Nanobody edits against a bacterial deaminase

Target deaminase: MTLTQILTDRAPRPMGPYSQAVRLGDMIFVSGQLPLDERGNLIGSGDIRIQTKAVLENLGTILKEAGSSLEKVAKTTVFLANLDDFVAMNEVYAHMFSSPYPARSTVEVSRFPGHILIEIDCIALA

Starting nanobody: QVQLVESGGGSVQAGGSLRLSCAASGVTISDYEMGWFRQAPGKQREFVAAINGADGTTYYADSVKGRFTITRDNAKNTMYLQMDSLKPEDTAVYYCNAFRIDPDGRFLDYWGQGTQVTVSS

Here is the predicted structure of the unmutated complex.
């Protein structure tokens, strides 16, 4: 069983020594997504709701390239710049998933660069 | 060497106005997402306003919408924050920020040293 790289131009390309996503057997591991468009421009400066939507759309786009979807996500990890944004983030998040919801961790990080408020990674079923 | 130098801070009575400037060198501000942040004592730094380098789209925190206006002068490589109808809760150190991801994928995230704004009741 070997790792297969997943890569699409419709989401931000990797910006270092990592894959956009990898497939291992029946599981897809997606790198943390930032609120960027496919050209790397920041979407929704200072707006946690716009940024959450953008991040989840990037995850969905990458999963689609792998033959999967947000409906097949088993686990997310949500990194917030500020936990005061939890309720607003969660309102958008709830619209992007349906029951049964993915397992989730949500934590506050010490710092994101610039105007970034959120990053989300996920593990999904192929 | 990149430098962002804020100016225009000071003390003002509530209801007054101030105009902050951020003079940039070592970067061209039209290539960056330019922004203002502020930090009051004992609080986390918070977003105030931003202007997108490519299309000039502006964003504002809810607490300042209708009172603050972000602008830029690309010829002077300077960003501005016009602050009207100032309130005591606007008292903070205001920071200029320039952010982008370069073609090599690096985060370019530059900050000024800050300028104090004090609004007395």
């Amino acid at each position: 069983m070997t790792l297969t790289q997943i890569l699409t131009d419709r989401a931000p390309r990797p910006m270092g020594p990592y894959s956009q996503a990898v497939r291992l057997g029946d599981m897809i591991f997606v790198s943390g997504q930032l609120p960027l468009d496919e050209r790397g421009n920041l979407i929704g400066s200072g707006d946690i709701r716009i940024q959450t939507k953008a991040v989840l759309e990037n995850l969905g786009t990458i999963l689609k390239e792998a033959g999967s979807s947000l409906e097949k996500v088993a686990k997310t990890t949500v990194f917030l710049a500020n936990l005061d944004d939890f309720v607003a983030m969660n309102e958008v998040y709830a619209h992007m998933f349906s029951s049964p919801y993915p397992a989730r961790s949500t934590v506050e990080v010490s710092r994101f660069p610039g105007h970034i408020l959120i990053e989300i990674d996920c593990i999904a079923l192929a | 060497q990149v430098q962002l130098v804020e100016s225009g801070g000071g003390s003002v009575q509530a209801g007054g106005s101030l105009r902050l400037s951020c003079a940039a060198s070592g970067v061209t501000i039209s290539d960056y997402e330019m922004g203002w942040f502020r930090q009051a004592p004992g609080k986390q730094r918070e977003f105030v306003a931003a202007i997108n380098g490519a299309d000039g789209t502006t964003y504002y925190a809810d607490s300042v919408k209708g009172r603050f206006t972000i602008t830029r002068d690309n010829a002077k490589n300077t960003m501005y924050l016009q602050m009207d109808s100032l309130k005591p809760e606007d008292t903070a150190v205001y920071y200029c920020n320039a952010f982008r991801i370069d073609p090599d994928g690096r985060f370019l995230d530059y900050w000024g040293q800050g300028t104090q704004v004090t609004v007395s009741s």

The site consists mostly of target loops. The binder's CDR3 loop lays Phe99, Ile101 and Phe107 across a nonpolar patch formed by target Met15, Leu34, Leu36, Leu42 and Pro113. Binder Glu33, Phe37 and Asn97 surround target His115, while binder Phe47 and Tyr59 cover target Gly44 to Gly46.

Numbering runs sequentially along each chain, and all edits are to the binder. Every structure and binding outcome here is computed rather than measured. Each design is built from and compared with the incumbent, the best so far.

1. How does Ile101→Asp compare with the incumbent in affinity? Prediction: it falls far short. Ile101 rests against target Met15 and Leu36, whereas the edited binder has no reliable pose. A carboxylate probably suits these greasy neighbours poorly.

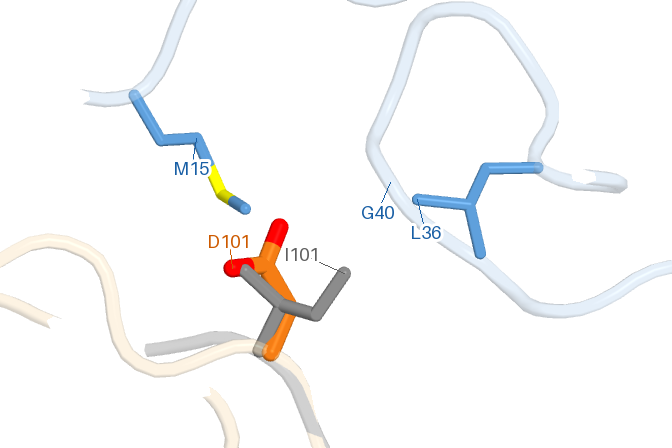
Ile101→Asp near target Met15, Leu36 and Gly40, with the old side chain gray, the new orange and target residues blue. The close-ups each come from a single predicted structure, whose polar contacts are dashed; the text follows the consensus of the predictions, so the two can differ.

2. Phe99→Trp: keep or toss? Prediction: toss; binding worsens greatly. Phe99 lies against target Leu42, Pro113 and Gly114, and with tryptophan no convincing complex emerges. Both are aromatic, so the larger ring's shape may be the problem.

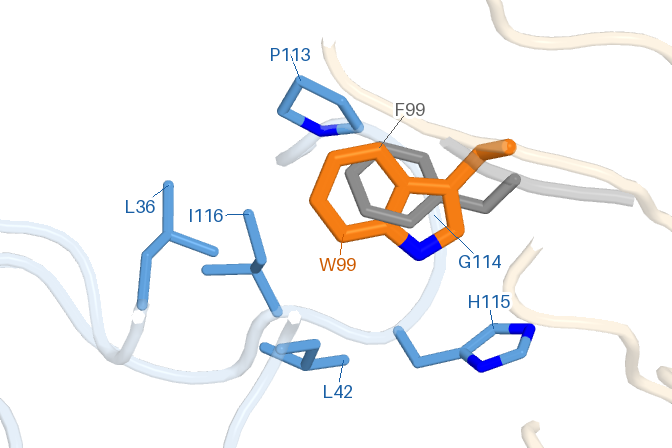
Phe99→Trp among target Leu42, Pro113, Gly114 and His115.

3. Is Ala50→Thr an improvement? Prediction: no, a large step backward. Ala50, in CDR2, grazes target Ser45 and His115. The edited binder cannot be placed with confidence, perhaps because this spot lacks room for a bigger side chain.

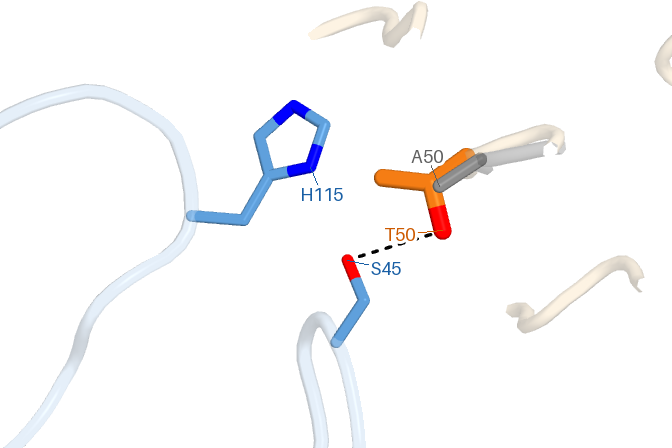
Ala50→Thr beside target Ser45 and His115.

4. Is complex formation favoured by Ile101→Leu/Asp109→Lys? Prediction: strongly disfavoured. In CDR3, Ile101 meets target Met15 and Leu36, while Asp109 touches target Pro113 and hydrogen-bonds to the Gly114 backbone. No dependable pose remains, and the altered branching, the reversed charge or both could be responsible.

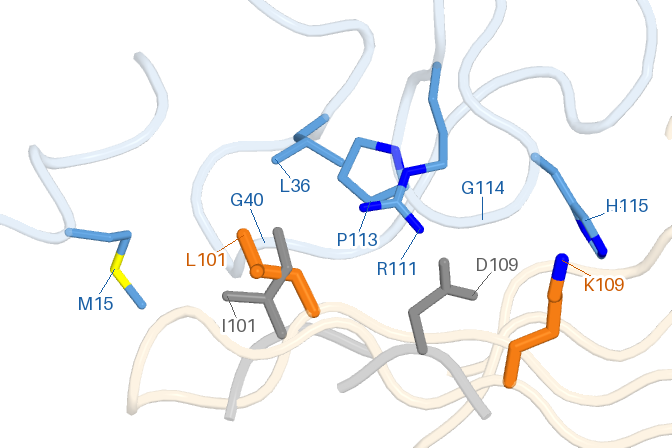
Ile101→Leu/Asp109→Lys with target Met15, Leu36, Arg111, Pro113 and Gly114.

5. Does Asp104→Gln/Asp109→Glu improve binding? Prediction: yes, and this design becomes the incumbent. In CDR3, Gln104 brushes target Met15, where aspartate had no lasting contact. Glu109 keeps the negative charge on a longer arm, preserving the contacts with target Pro113 and Gly114. Binder Phe99 also gains target His115. The loop may sit better, but neither edit can be credited alone.

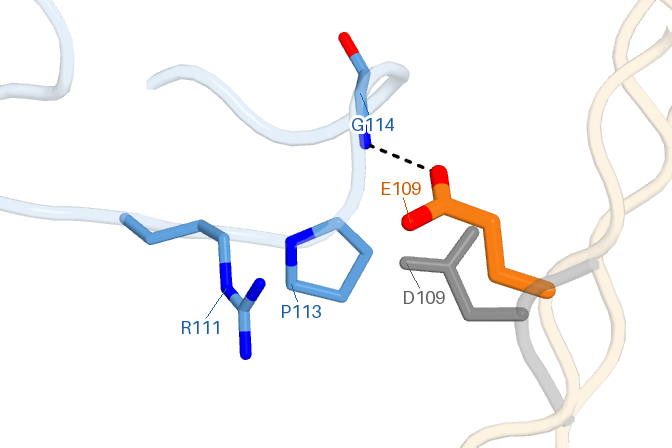
Asp109→Glu near target Arg111, Pro113 and Gly114.

6. How does Glu33→Thr/Ala54→Ile/Phe107→Trp compare in affinity? Prediction: it outperforms the incumbent and replaces it. Thr33, in CDR1, still meets target Leu42 and His115 but gives up a hydrogen bond to Ser45. Ile54, in CDR2, reaches target Asn41, which alanine did not. Trp107 adds target Phe112 to Leu34 and Pro113, although binder Ile101 loses its packing against target Leu36. The added nonpolar surface plausibly outweighs the losses, with each edit's share unknown.

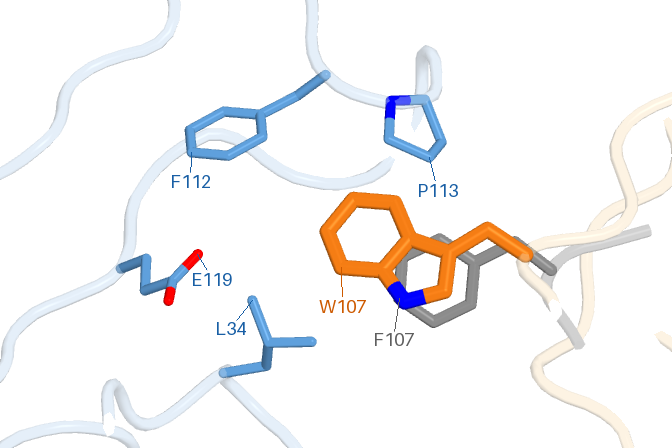
Phe107→Trp with target Leu34, Phe112 and Pro113.

7. Ala50→Leu/Asp102→Asn: keep or toss? Prediction: toss; binding is much weaker. Ala50 only skims target Ser45 and His115, as CDR3's Asp102 does target Met15, yet the edited binder finds no trustworthy pose. Crowding at position 50 would fit the threonine result too, though Asn102 may contribute.

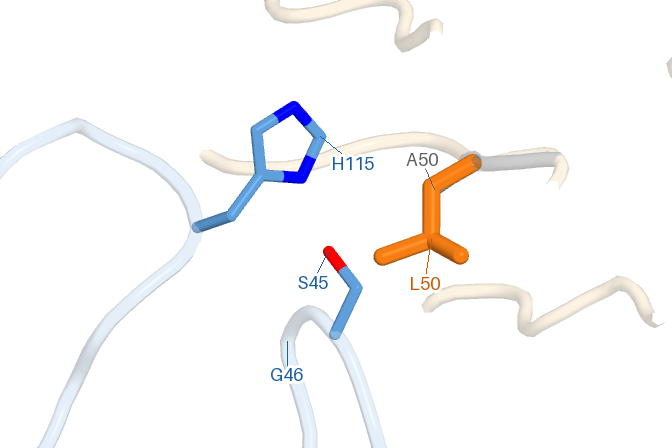
Ala50→Leu laid onto the earlier design's pose, near target Ser45, Gly46 and His115.

8. Is Asn52→Ser/Phe99→Ala/Trp107→Ile an improvement? Prediction: no, a major setback. Asn52, in CDR2, hydrogen-bonds to the target Leu42 backbone. Phe99 covers target Pro113, His115 and Ile116, and Trp107 covers target Leu34, Phe112 and Pro113. Shrinking all three leaves the pose uncertain, presumably because too much contact surface disappears.

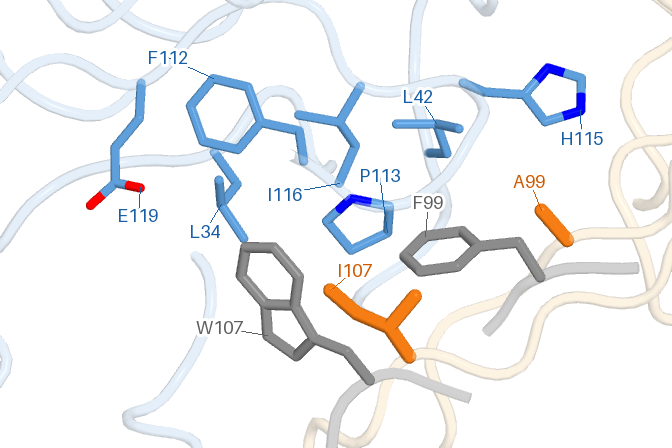
Phe99→Ala/Trp107→Ile with target Leu34, Phe112, Pro113, His115 and Ile116.

9. Is complex formation favoured by Trp107→Phe/Glu109→Asp? Prediction: heavily disfavoured. Both positions revert to their starting residues. Phe107 loses target Phe112, and Asp109 lacks the hydrogen bond to target Gly114. Binder Phe99 and Ile101 regain target Leu42 and Leu36, respectively, without compensating. Reach toward this target loop seems to matter at one or both positions.

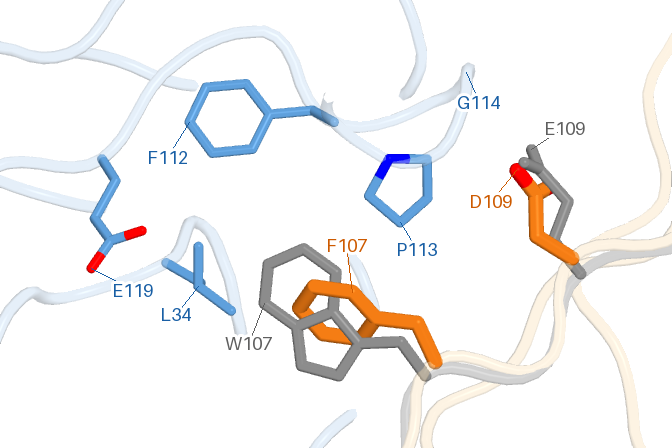
Trp107→Phe/Glu109→Asp beside target Leu34, Phe112, Pro113 and Gly114.

10. Does Tyr59→Gly improve binding? Prediction: no, it declines sharply. Tyr59, in CDR2, lies over target Gly44 and Ser45 and hydrogen-bonds to the Gly44 backbone. Glycine holds no stable contact, suggesting that this stretch needs a side chain to cover it.

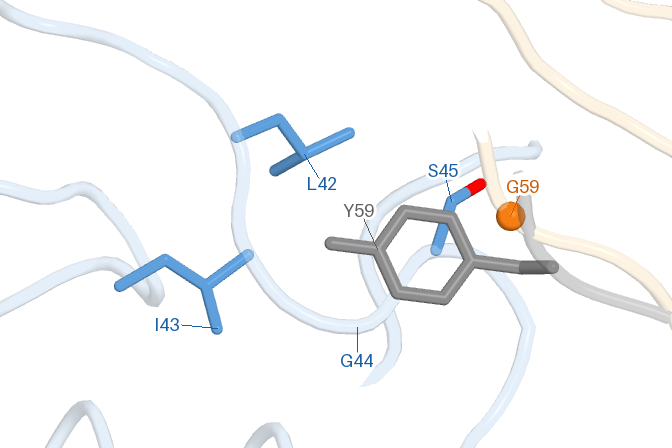
Tyr59→Gly with target Leu42 through Ser45.

11. How does Asp102→Phe compare in affinity? Prediction: it falls far below the incumbent. Either residue merely grazes target Met15. However, binder Trp107 loses target Leu34 and Phe112, while binder Ile101 gains target Leu36. Replacing a small charged group with a ring may rearrange CDR3 at the tryptophan's expense.

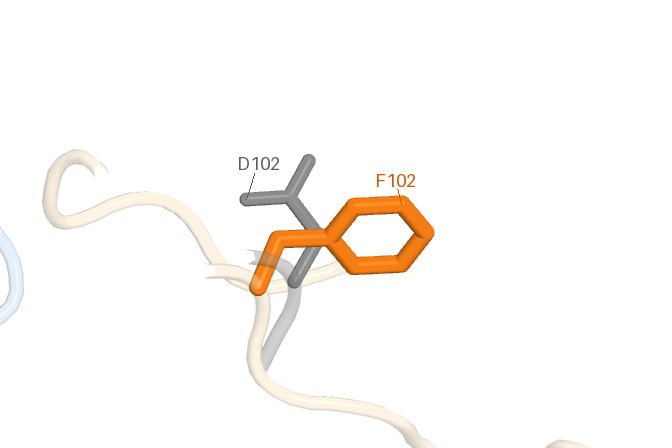
Asp102→Phe, with no target residue close enough to be drawn.

12. Ala54 having become isoleucine, is Ile54→Phe/Tyr59→Phe/Asp102→Ser one to keep or toss? Prediction: toss; binding worsens. Phe54 adds target Arg39 to Asn41. Phe59 still covers target Gly44 and Ser45 but has no hydroxyl for the hydrogen bond, and Ser102 skims target Met15 as aspartate did. The lost bond or a disturbed CDR3 could contribute, but the effects cannot be separated.

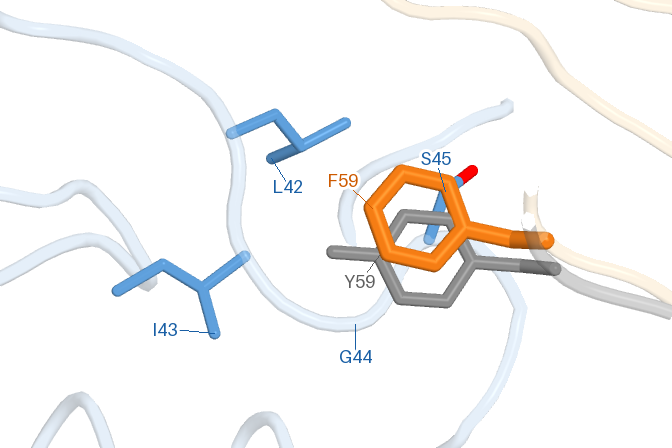
Tyr59→Phe alongside target Leu42 through Ser45.

13. Is Phe99→Ile/Ile101→Asp/Trp107→Phe an improvement? Prediction: no, a long step backward. Ile99 retains target Pro113 and His115 but loses Ile116. Asp101 meets target Gly40 instead of brushing Leu34 and Leu36. Phe107 trades target Phe112 for Leu36 and Ile116, and binder Thr33 loses target His115. Smaller side chains and a charge beside the nonpolar patch may both hurt.

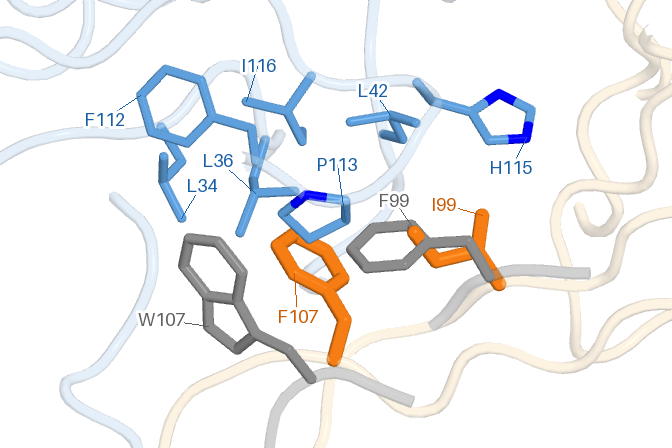
Phe99→Ile/Trp107→Phe among target Leu34, Leu36, Phe112, Pro113, His115 and Ile116.

14. Is complex formation favoured by Tyr59→Met? Prediction: favoured, making this design the incumbent. Met59 forfeits the hydrogen bond but still covers target Gly44 and Ser45 and adds Leu42. Binder Phe47 gains target His115, and target Asn41 receives packing from binder Asn52 and a hydrogen bond from binder Asp55. A flexible nonpolar chain apparently lets CDR2 settle more closely, repaying the lost bond in a way that glycine cannot and a rigid ring may not.

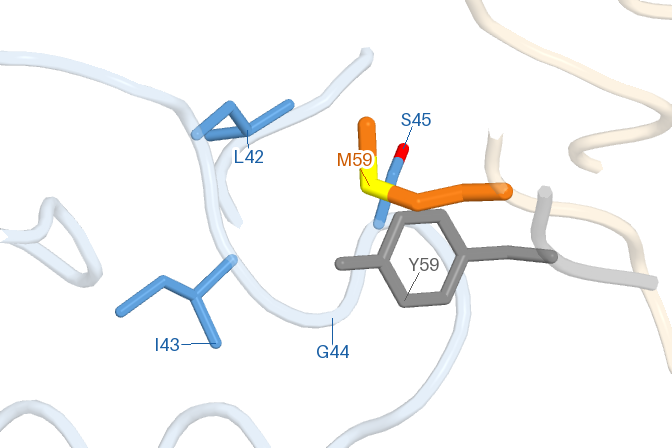
Tyr59→Met near target Leu42 through Ser45.

15. Does Asp102→Phe/Pro103→Ser/Arg106→Leu improve binding? Prediction: no, it declines steeply. Within CDR3, Ser103 presses against target Met15 and Tyr18, where proline only grazed Met15. Position 102 remains marginal, and 106 has no steady contact either way. Binder Phe99 and Ile101 gain contacts with target leucines, but binder Phe47 loses target His115, and binder Asn52 loses target Asn41 and its bond to the Leu42 backbone. CDR3's gains may pull other parts of the interface away.

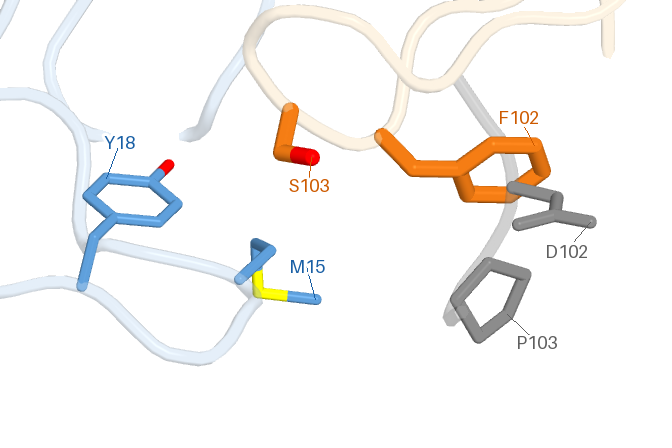
Asp102→Phe/Pro103→Ser near target Met15 and Tyr18, with the old binder laid onto the new pose.

16. How does Phe99→Tyr/Gln104→Phe/Gly105→His compare in affinity? Prediction: it trails by a wide margin. Phe99 sits against target Pro113, His115 and Ile116, Gln104 brushes target Met15 and Gly16, and Gly105 shares a backbone hydrogen bond with target Met15. No reliable pose survives. The added hydroxyl may crowd position 99, or the loop may need glycine's flexibility, but no edit is isolated.

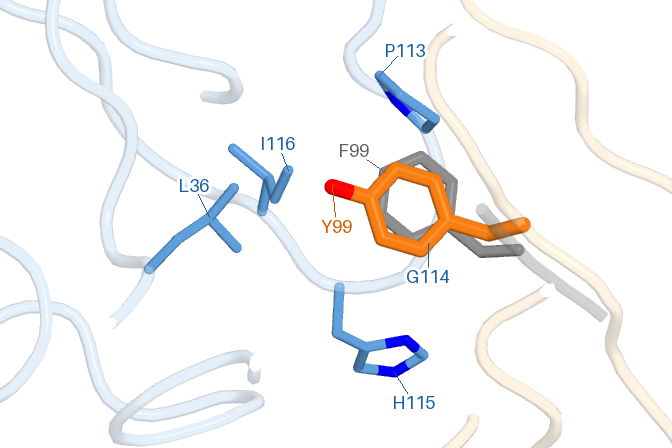
Phe99→Tyr with target Pro113, His115 and Ile116.

Design 14 is the best overall and is predicted to bind far better than the start. It carries Glu33→Thr/Ala54→Ile/Tyr59→Met/Asp104→Gln/Phe107→Trp/Asp109→Glu.

Final nanobody: QVQLVESGGGSVQAGGSLRLSCAASGVTISDYTMGWFRQAPGKQREFVAAINGIDGTTMYADSVKGRFTITRDNAKNTMYLQMDSLKPEDTAVYYCNAFRIDPQGRWLEYWGQGTQVTVSS

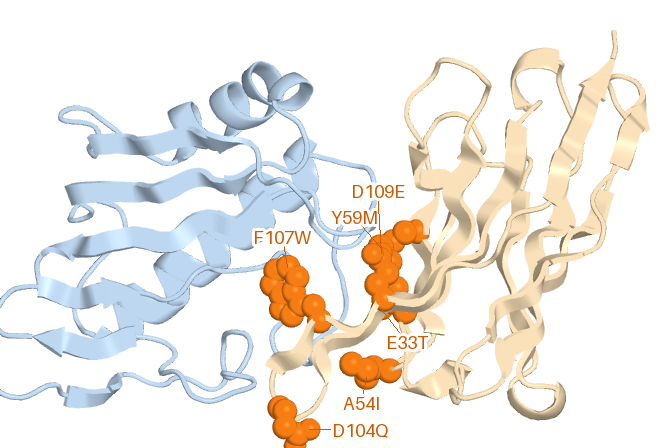
The final complex, with the target pale blue, the binder pale orange and side chains that differ from the start as orange spheres.

The predictions favour a binder that holds two target loops at once. Against target Phe112 to Ile116, they favour aromatic Phe99 and Trp107 with the long acidic Glu109, while binder Thr33, Phe37, Phe47 and Asn97 enclose target His115. Against target Arg39 to Gly46, they favour flexible, nonpolar Met59, accompanied by hydrophobic Ile54 and hydrogen bonds from Asn52 and Asp55. Of the retained edits, only Tyr59→Met is tested alone.

They also favour keeping binder Ala50 small and Ile101 nonpolar and, less certainly, preserving Gly105 beside target Met15. They argue against enlarging binder Phe99, stripping the side chain from position 59 or placing a bulky ring at 102, where even a marginal contact position appears able to unsettle the interface.